A glutamate on a helix of ribosome-binding factor A from the Parcubacteria group sits between a small hydrophobic patch and several basic side chains, and this surface is the site addressed here by a nanobody. All structures and outcomes below are computational predictions, untested by experiment.

The target sequence is: MSFRIKQINEQLRNDLAMLISEVAPFKDGLITITNVKTSPDLKNAKIYISVIPENHTGSALKVLRKNIKLLTSELRQKVHMKYIPRLSFHMDEKIKYMNEIDDVLRKIEKEDGRDNEENPSQDKKNG

The starting nanobody is: DVQLQASGGGSVQAGGSLRLSCVASQNVDSFTSTGWYRQVPGSQRERVALINDGEPQYAGSVEGRFTISRDNAKNSIYLQMNNLKPEDSAVYYCRALNDDDYWGQGTQVTVSS

Co-folded model of the target and the binder:
């Protein structure tokens, strides 16, 4: 990652965190920006969030996505960057990964139960 | 195309009041965000007051002294400014946002000691 992209990511992270609290506050939880990934051409930036409580993440994403145009406009006023990337908001990658792991684990538990039922052993010995 | 016409600025002594008006060429309830910003020459434009999705919000420096409102029947956005201070002197701009971002031409507010 270039130093320029690293600087853009850090500036977006700091400025967006402040702007969200000021102009698009979420009343049902705490939104934290966990990562910012700006594309190499500087045209797009993915903003990753986590929410406490976690079950309000969908509502928080809806609020943020509804306010993308306002947040972009406020960034343009606050930052004199030659280029403001197009923003998109996403659930934190760690949370998404954990949900995928949980789904796999549920499948494994279900398959283990079926395997145990398929081949009952006849190896009972009269010893 | 949306036009915003700001007015109501002027000169006033400290402690006085002014009411800024901004008339939109279309229905103001079509905007998700409307607000007032101000700028002193050589400085960045600063947000003074904003109504976003019906919720008013204020800069800390004006909270308790300024009130933003809108009148849908008159397609107007207002900023009532009470207990004015010399630090409030600036050009005030109204702003409206839907899919596009619109700005008024500005109105000068000058507060003398």
């Amino acid at each position: 990652m270039s130093f320029r992209i690293k600087q853009i990511n850090e500036q977006l992270r700091n400025d967006l965190a402040m702007l969200i609290s000021e102009v698009a506050p979420f009343k049902d939880g705490l939104i934290t920006i966990t990562n910012v990934k700006t594309s190499p051409d500087l045209k797009n930036a993915k903003i990753y969030i986590s929410v406490i409580p976690e079950n309000h993440t969908g509502s928080a994403l809806k609020v943020l996505r509804k306010n993308i145009k306002l947040l972009t406009s406020e960034l343009r006023q606050k930052v004199h960057m030659k280029y403001i990337p197009r923003l998109s908001f996403h659930m934190d990658e760690k949370i998404k990964y954990m949900n995928e792991i949980d789904d796999v684990l549920r499948k494994i538990e279900k398959e283990d139960g079926r395997d145990n039922e398929e081949n009952p052993s006849q190896d009972k010995k009269n010893g | 195309d949306v036009q915003l016409q700001a007015s109501g600025g002027g000169s006033v002594q400290a402690g006085g009041s002014l009411r800024l008006s901004c008339v939109a060429s279309q229905n103001v309830d079509s905007f998700t965000s409307t607000g007032w910003y101000r700028q002193v020459p050589g400085s960045q434009r600063e947000r003074v007051a904003l109504i976003n999705d019906g919720e008013p919000q204020y800069a800390g420096s004006v909270e308790g002294r300024f009130t933003i409102s809108r009148d849908n029947a008159k397609n107007s956005i207002y900023l009532q400014m009470n207990n004015l201070k010399p630090e409030d002197s600036a050009v005030y701009y109204c702003r409206a946002l839907n899919d596009d971002d619109y700005w008024g031409q500005g109105t000068q507010v000058t507060v003398s000691s």

Residues are numbered sequentially along each chain, without an antibody numbering scheme. In the starting model, the target's glutamate, Glu74, meets the binder's Tyr37, Arg47 and Arg95. CDR2 covers target Val23 and Leu70, while CDR3 lies along target Lys69, Leu70 and Ser73. All mutations are in the binder, and each mutant is made from and compared with the working design, the best so far.

The first mutant is Asn52→Leu/Leu97→Phe. Asn52, in CDR2, hydrogen-bonds to the target's Val23 backbone and Asn67 and rests on Leu70, while Leu97, in CDR3, lies against target Lys69 and Leu70. The mutant shows a large loss in predicted affinity. No reliable pose emerges. Leucine cannot make asparagine's hydrogen bonds and phenylalanine may crowd the helix, but the two effects cannot be separated.

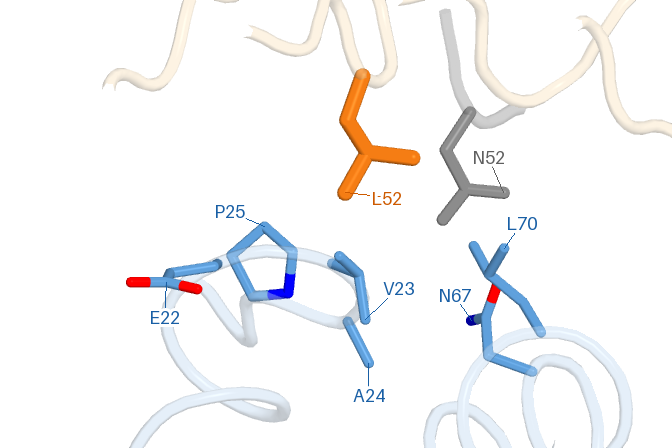
Asn52→Leu near target Val23, Asn67 and Leu70, with the old side chain gray, the new one orange and target residues blue. Only one of the repeated predictions is pictured each time, with dashes for its possible hydrogen bonds; only those that persist from model to model count as bonds in the text.

Ser33→Pro alters a CDR1 residue that only grazes target Leu70. When it is introduced, predicted binding is greatly weakened. The complex has no dependable pose. So slight a contact hardly explains this, and proline may instead distort the binder's backbone.

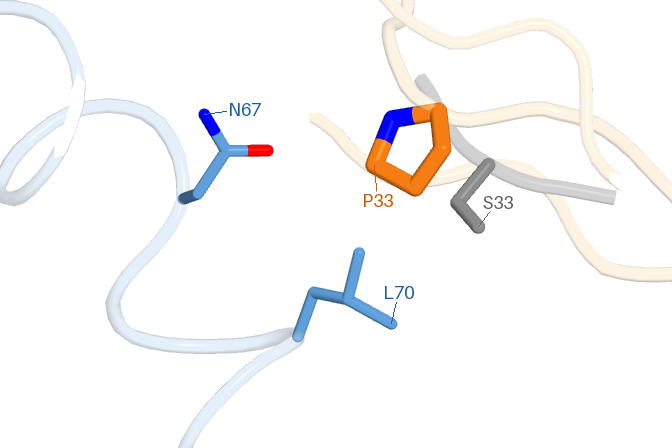
Ser33→Pro beside target Asn67 and Leu70.

Asp53→Phe/Asn98→Lys replaces a CDR2 salt bridge to target Lys66 and a CDR3 residue that brushes target Lys69. Modelled engagement with the target likely intensifies. Phe53 leans on Lys66, Lys98 still only brushes Lys69, and the binder's Gln57 gains a hydrogen bond to the target's Val23 backbone. The contacts do not show which mutation helps, and both enter the working design.

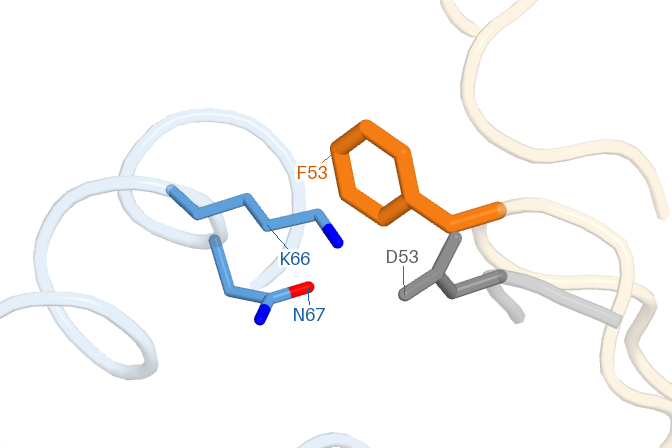
Asp53→Phe beside target Lys66 and Asn67.

Ser33→Asp/Phe53→Leu changes the light contact with target Leu70 and the ring against target Lys66. Predicted affinity falls steeply. The binder finds no convincing pose. A charge beside the hydrophobic Leu70 could be costly, though Leu53 may share the responsibility.

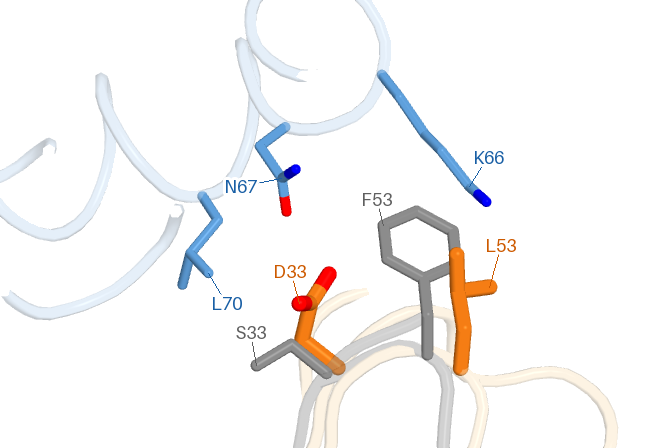
Ser33→Asp/Phe53→Leu near target Lys66, Asn67 and Leu70.

In Gln57→Tyr/Arg95→Lys, the outgoing CDR2 glutamine touches target Val23 and bonds to its backbone, and the CDR3 arginine currently holds only a hydrogen bond to target Ser73. With this pair introduced, predicted binding improves. Tyr57 gives up the backbone bond but covers both Val23 and Pro25, while Lys95 keeps Ser73 and forms a salt bridge with target Glu74. Broader nonpolar contact and charge pairing may each contribute, and both mutations are carried forward.

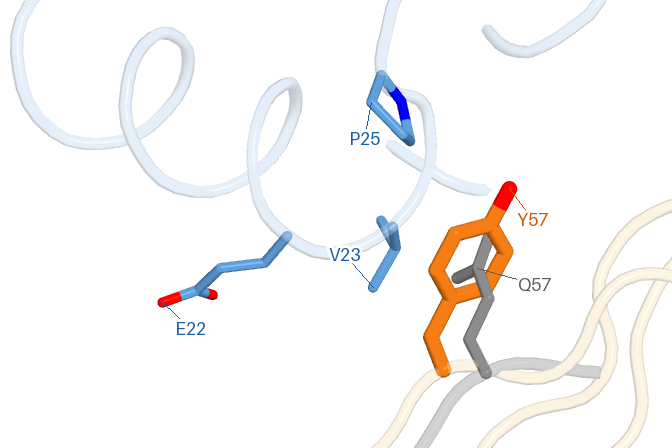
Gln57→Tyr near target Glu22, Val23 and Pro25.

Leu50→Tyr enlarges a CDR2 residue seated on target Val23 and Leu70. Modelled engagement likely fades sharply. Tyr50 retains only Val23. The binder's Arg47 gains contact with target Glu74, but Asn52 loses its bond to the target's Val23 backbone and Gln44 leaves target His80. The ring probably displaces its neighbours.

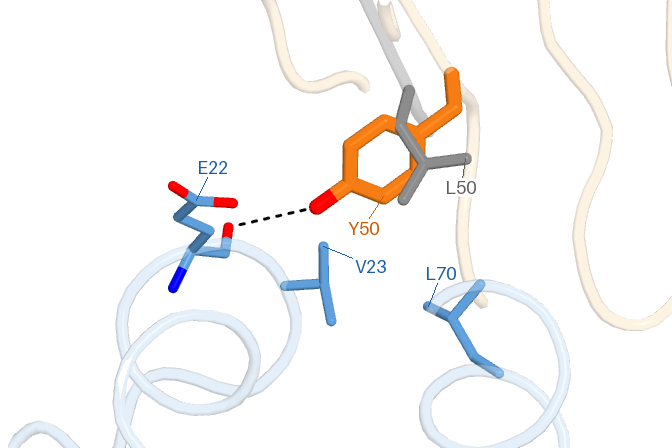
Leu50→Tyr near target Glu22, Val23 and Leu70.

Leu50→Ile places an isomer at the same contact with target Val23 and Leu70. Predicted affinity is about the same, and the working design keeps leucine. Ile50 also loses Leu70, and the binder's Gln44 again leaves target His80, so those losses alone are unlikely to explain the tyrosine result. Here the hydrogen bonds of Asn52 survive.

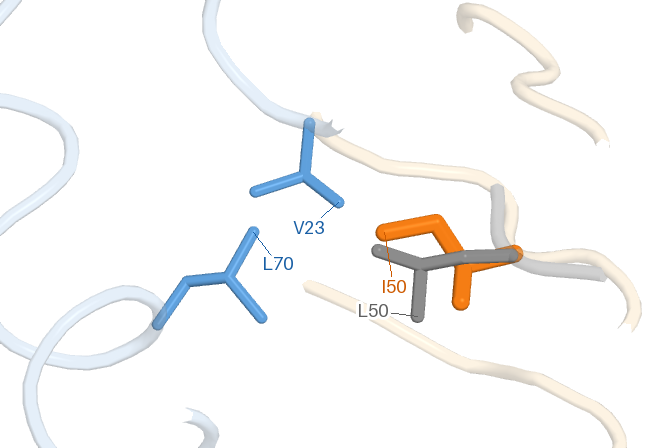
Leu50→Ile beside target Val23 and Leu70.

Tyr57→Phe/Asp101→Gln alters the ring over target Val23 and Pro25 and a CDR3 aspartate that bonds to target Ser73 and pairs with Arg76. Predicted binding is left essentially unchanged, and neither mutation is kept. Phe57 covers the same residues, suggesting that the hydroxyl is dispensable. Gln101 holds Ser73 without the salt bridge, a loss perhaps offset by new links from binder Gln44 to the target's Lys78 backbone and from binder Glu55 to target Lys27.

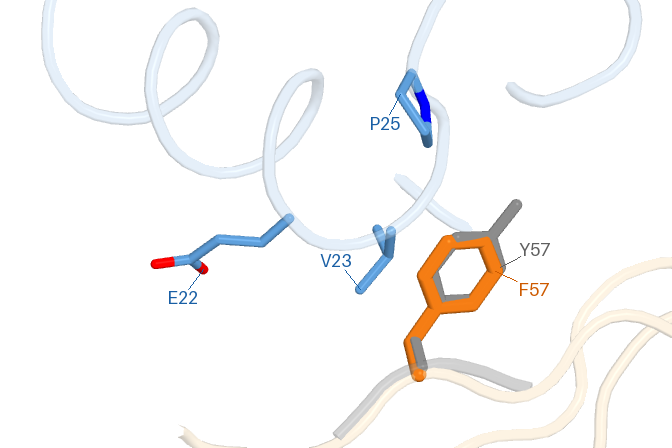
Tyr57→Phe near target Glu22, Val23 and Pro25.

Lys98→Tyr exchanges a side chain that hardly reaches target Lys69. Modelled engagement likely remains steady, and lysine stays. Tyr98 is just as peripheral, which probably explains the tolerance.

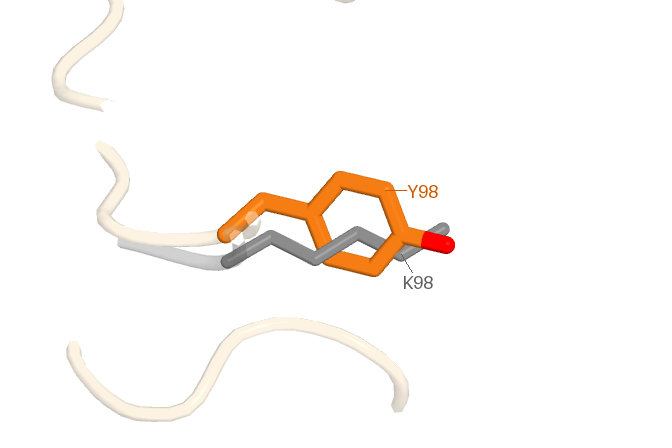
Lys98→Tyr, with no target residue close enough to be drawn.

Asn52→Glu/Asp101→Thr replaces the amide bonded to the target's Val23 backbone and Asn67, along with the aspartate holding target Ser73 and Arg76. The result is a large loss in predicted affinity. No trustworthy pose is obtained. Glutamate lacks asparagine's hydrogen-bond donor and brings a charge near target Leu70, although Thr101 may also matter.

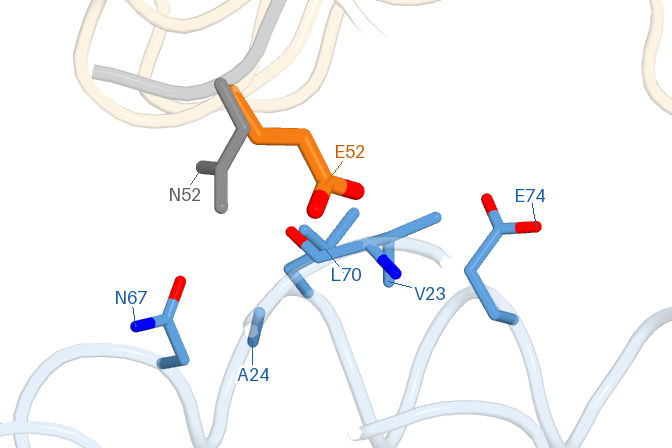
Asn52→Glu laid onto the earlier design's pose, near target Val23, Asn67, Leu70 and Glu74.

Leu50→Pro/Tyr57→Arg changes both residues covering target Val23, which also reach Leu70 and Pro25 respectively. With these introduced, predicted binding is much weaker. Pro50 makes no lasting contact and Arg57 touches only Pro25. The binder's Asn52 loses its bond to the Val23 backbone, and Gln44 shifts from target His80 to the Lys78 backbone. Uncovering Val23 is a plausible cause, as is backbone strain from proline.

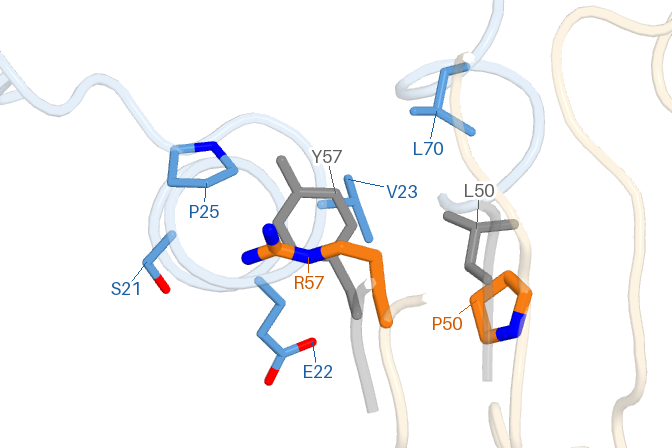
Leu50→Pro/Tyr57→Arg near target Glu22, Val23, Pro25 and Leu70.

Asn52→Phe/Lys98→Arg alters the asparagine linking target Val23 and Asn67, and the lysine at the fringe of target Lys69. Modelled engagement likely fades severely. The pose becomes uncertain, as with the earlier replacements of Asn52. This points to a need for the small amide, though each replacement comes with a second mutation.

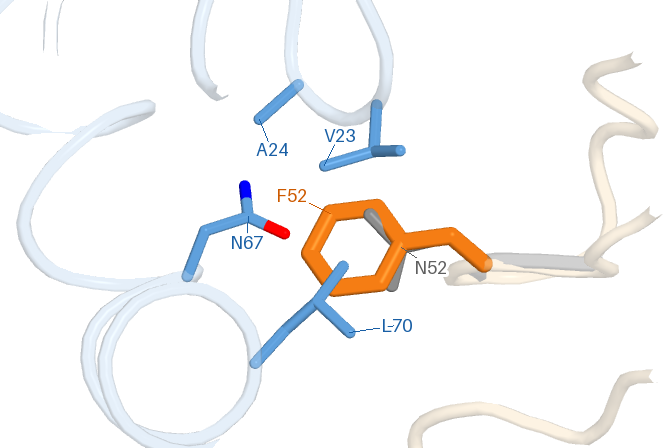
Asn52→Phe laid onto the earlier design's pose, near target Val23, Asn67 and Leu70.

Leu50→Asn substitutes a polar residue of similar size at the contact with target Val23 and Leu70. Predicted affinity drops. Asn50 only skims Val23 and Glu74, binder Arg47 loses its salt bridge to target Glu74, and binder Asn52 releases target Asn67. A compact hydrophobic residue here seems to support the surrounding polar contacts.

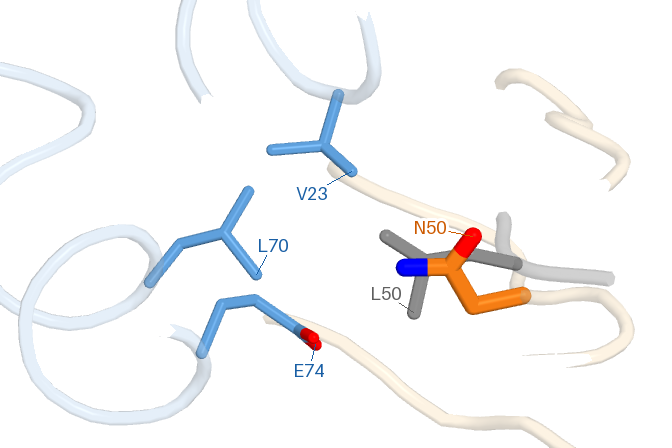
Leu50→Asn near target Val23, Leu70 and Glu74.

Phe53→Asp returns the starting residue in place of the ring leaning on target Lys66. When it is introduced, predicted binding improves, and the working design adopts it. The salt bridge to Lys66 re-forms and apparently suits this lysine better than nonpolar contact does. The earlier gain with Phe53 may therefore have come from its partner Lys98, although the binder has since changed elsewhere.

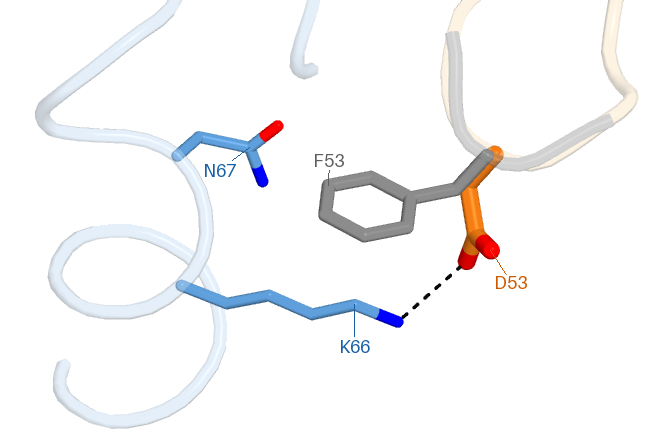
Phe53→Asp beside target Lys66 and Asn67.

Ser33→Arg/Tyr57→Met replaces the serine grazing target Leu70 and the ring over target Val23 and Pro25. Modelled engagement likely fades markedly. Yet Arg33 bonds to the target's Lys66 backbone and Asn67 and rests on Leu70, while Met57 keeps both of tyrosine's partners. These contacts do not explain the decline.

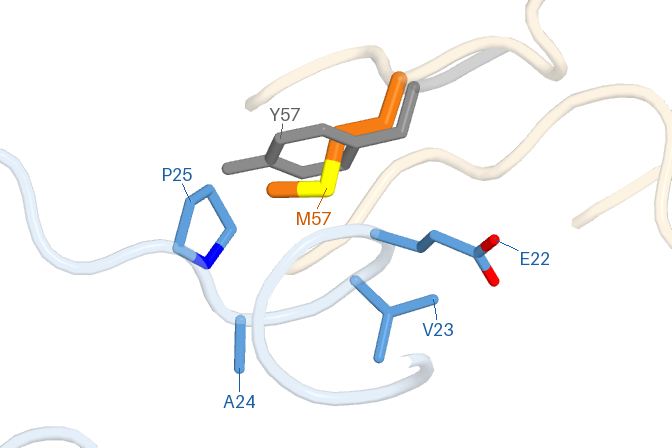
Tyr57→Met near target Glu22, Val23, Ala24 and Pro25.

Leu97→Ser shortens a residue that now spans target Lys69, Leu70 and Ser73. Predicted affinity suffers a large loss. Ser97 has no stable contact, the backbone of binder Lys98 loses a hydrogen bond to target Lys69, and binder Asp101 parts from target Arg76. Leucine probably anchors CDR3 against the helix.

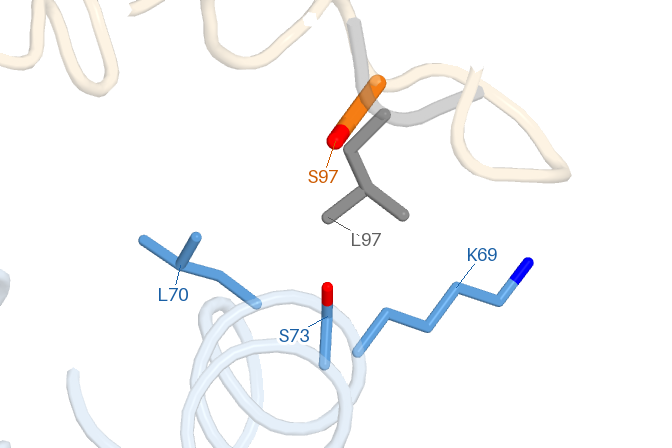
Leu97→Ser near target Lys69, Leu70 and Ser73.

Tyr57→Pro/Leu97→Ile changes the ring on target Val23 and Pro25 and the leucine on target Lys69, Leu70 and Ser73. With this pair introduced, predicted binding is greatly weakened. Pro57 loses Pro25, Ile97 loses Lys69, and the backbone bond from binder Lys98 to Lys69 disappears, although binder Asp101 settles against Ser73. Reduced coverage at either position could be responsible.

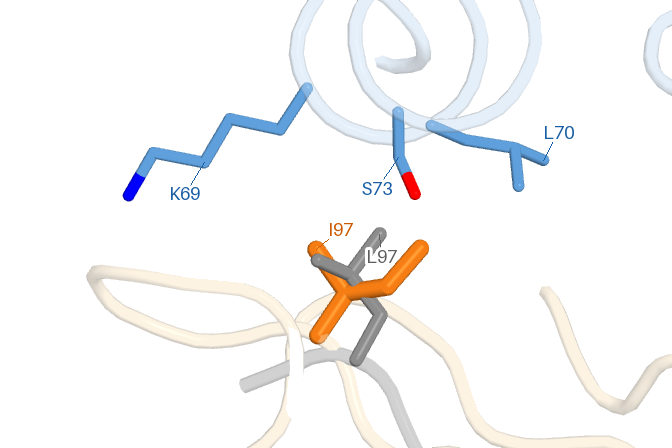
Leu97→Ile near target Lys69, Leu70 and Ser73.

Lys98→Arg/Asp101→Ile replaces the residue whose backbone bonds to target Lys69 and the aspartate holding target Ser73 and Arg76. Modelled engagement likely fades. Arg98 only brushes Lys69, and Ile101 touches Ser73 with neither polar bond. Binder Ser33 gains contact with target Leu70, while Leu97 loses Ser73. The loss of polar contacts along CDR3 is a likely reason, but cannot be assigned to one mutation.

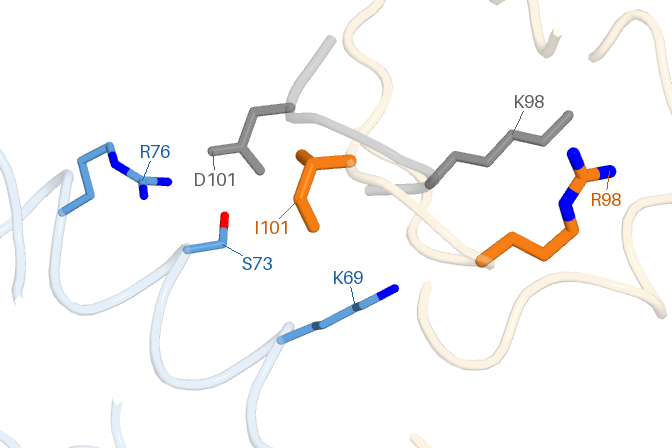
Lys98→Arg/Asp101→Ile near target Lys69, Ser73 and Arg76.

The best design overall carries Gln57→Tyr/Arg95→Lys/Asn98→Lys, with Asp53 restored. Its predicted binding is far better than that of the starting nanobody, and its interface is modelled with confidence.

Its sequence is: DVQLQASGGGSVQAGGSLRLSCVASQNVDSFTSTGWYRQVPGSQRERVALINDGEPYYAGSVEGRFTISRDNAKNSIYLQMNNLKPEDSAVYYCKALKDDDYWGQGTQVTVSS

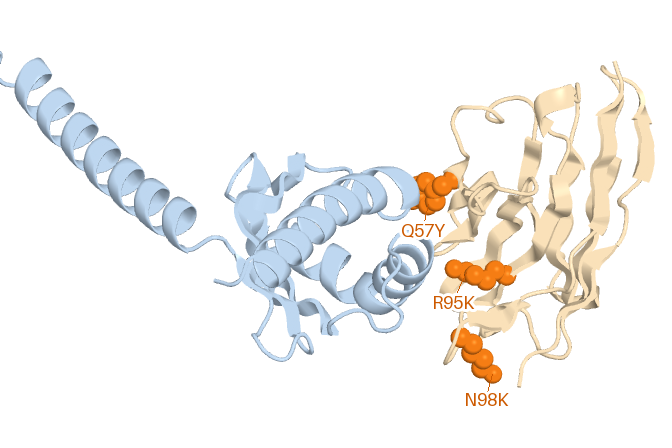
The whole final complex, with the target pale blue, the binder pale orange and side chains that differ from the start as orange spheres.

The predictions favor a binder that covers the target's Val23, Pro25 and Leu70 with well-fitted nonpolar side chains: leucine or isoleucine at binder position 50, an aromatic ring at 57 and leucine at 97. Among these, binder Asn52 supplies hydrogen bonds to the target's Val23 backbone and Asn67. Complementary charges surround the patch, with binder Arg47 and Lys95 at target Glu74, Arg47 also at Glu22, Asp53 at Lys66, and Asp101 at Arg76, although a polar glutamine at 101 appears tolerable. The binder's Tyr37 and Trp103 contact target Glu74 and Gln77 but are never varied, and position 98 accepts lysine or tyrosine. The predictions argue against bulky or polar residues at 50, a small polar residue at 97 and proline at 33. With less certainty, because the evidence comes from paired mutations, they also disfavor replacing Asn52, placing a charge at 33, removing the ring at 57 or putting proline at 50.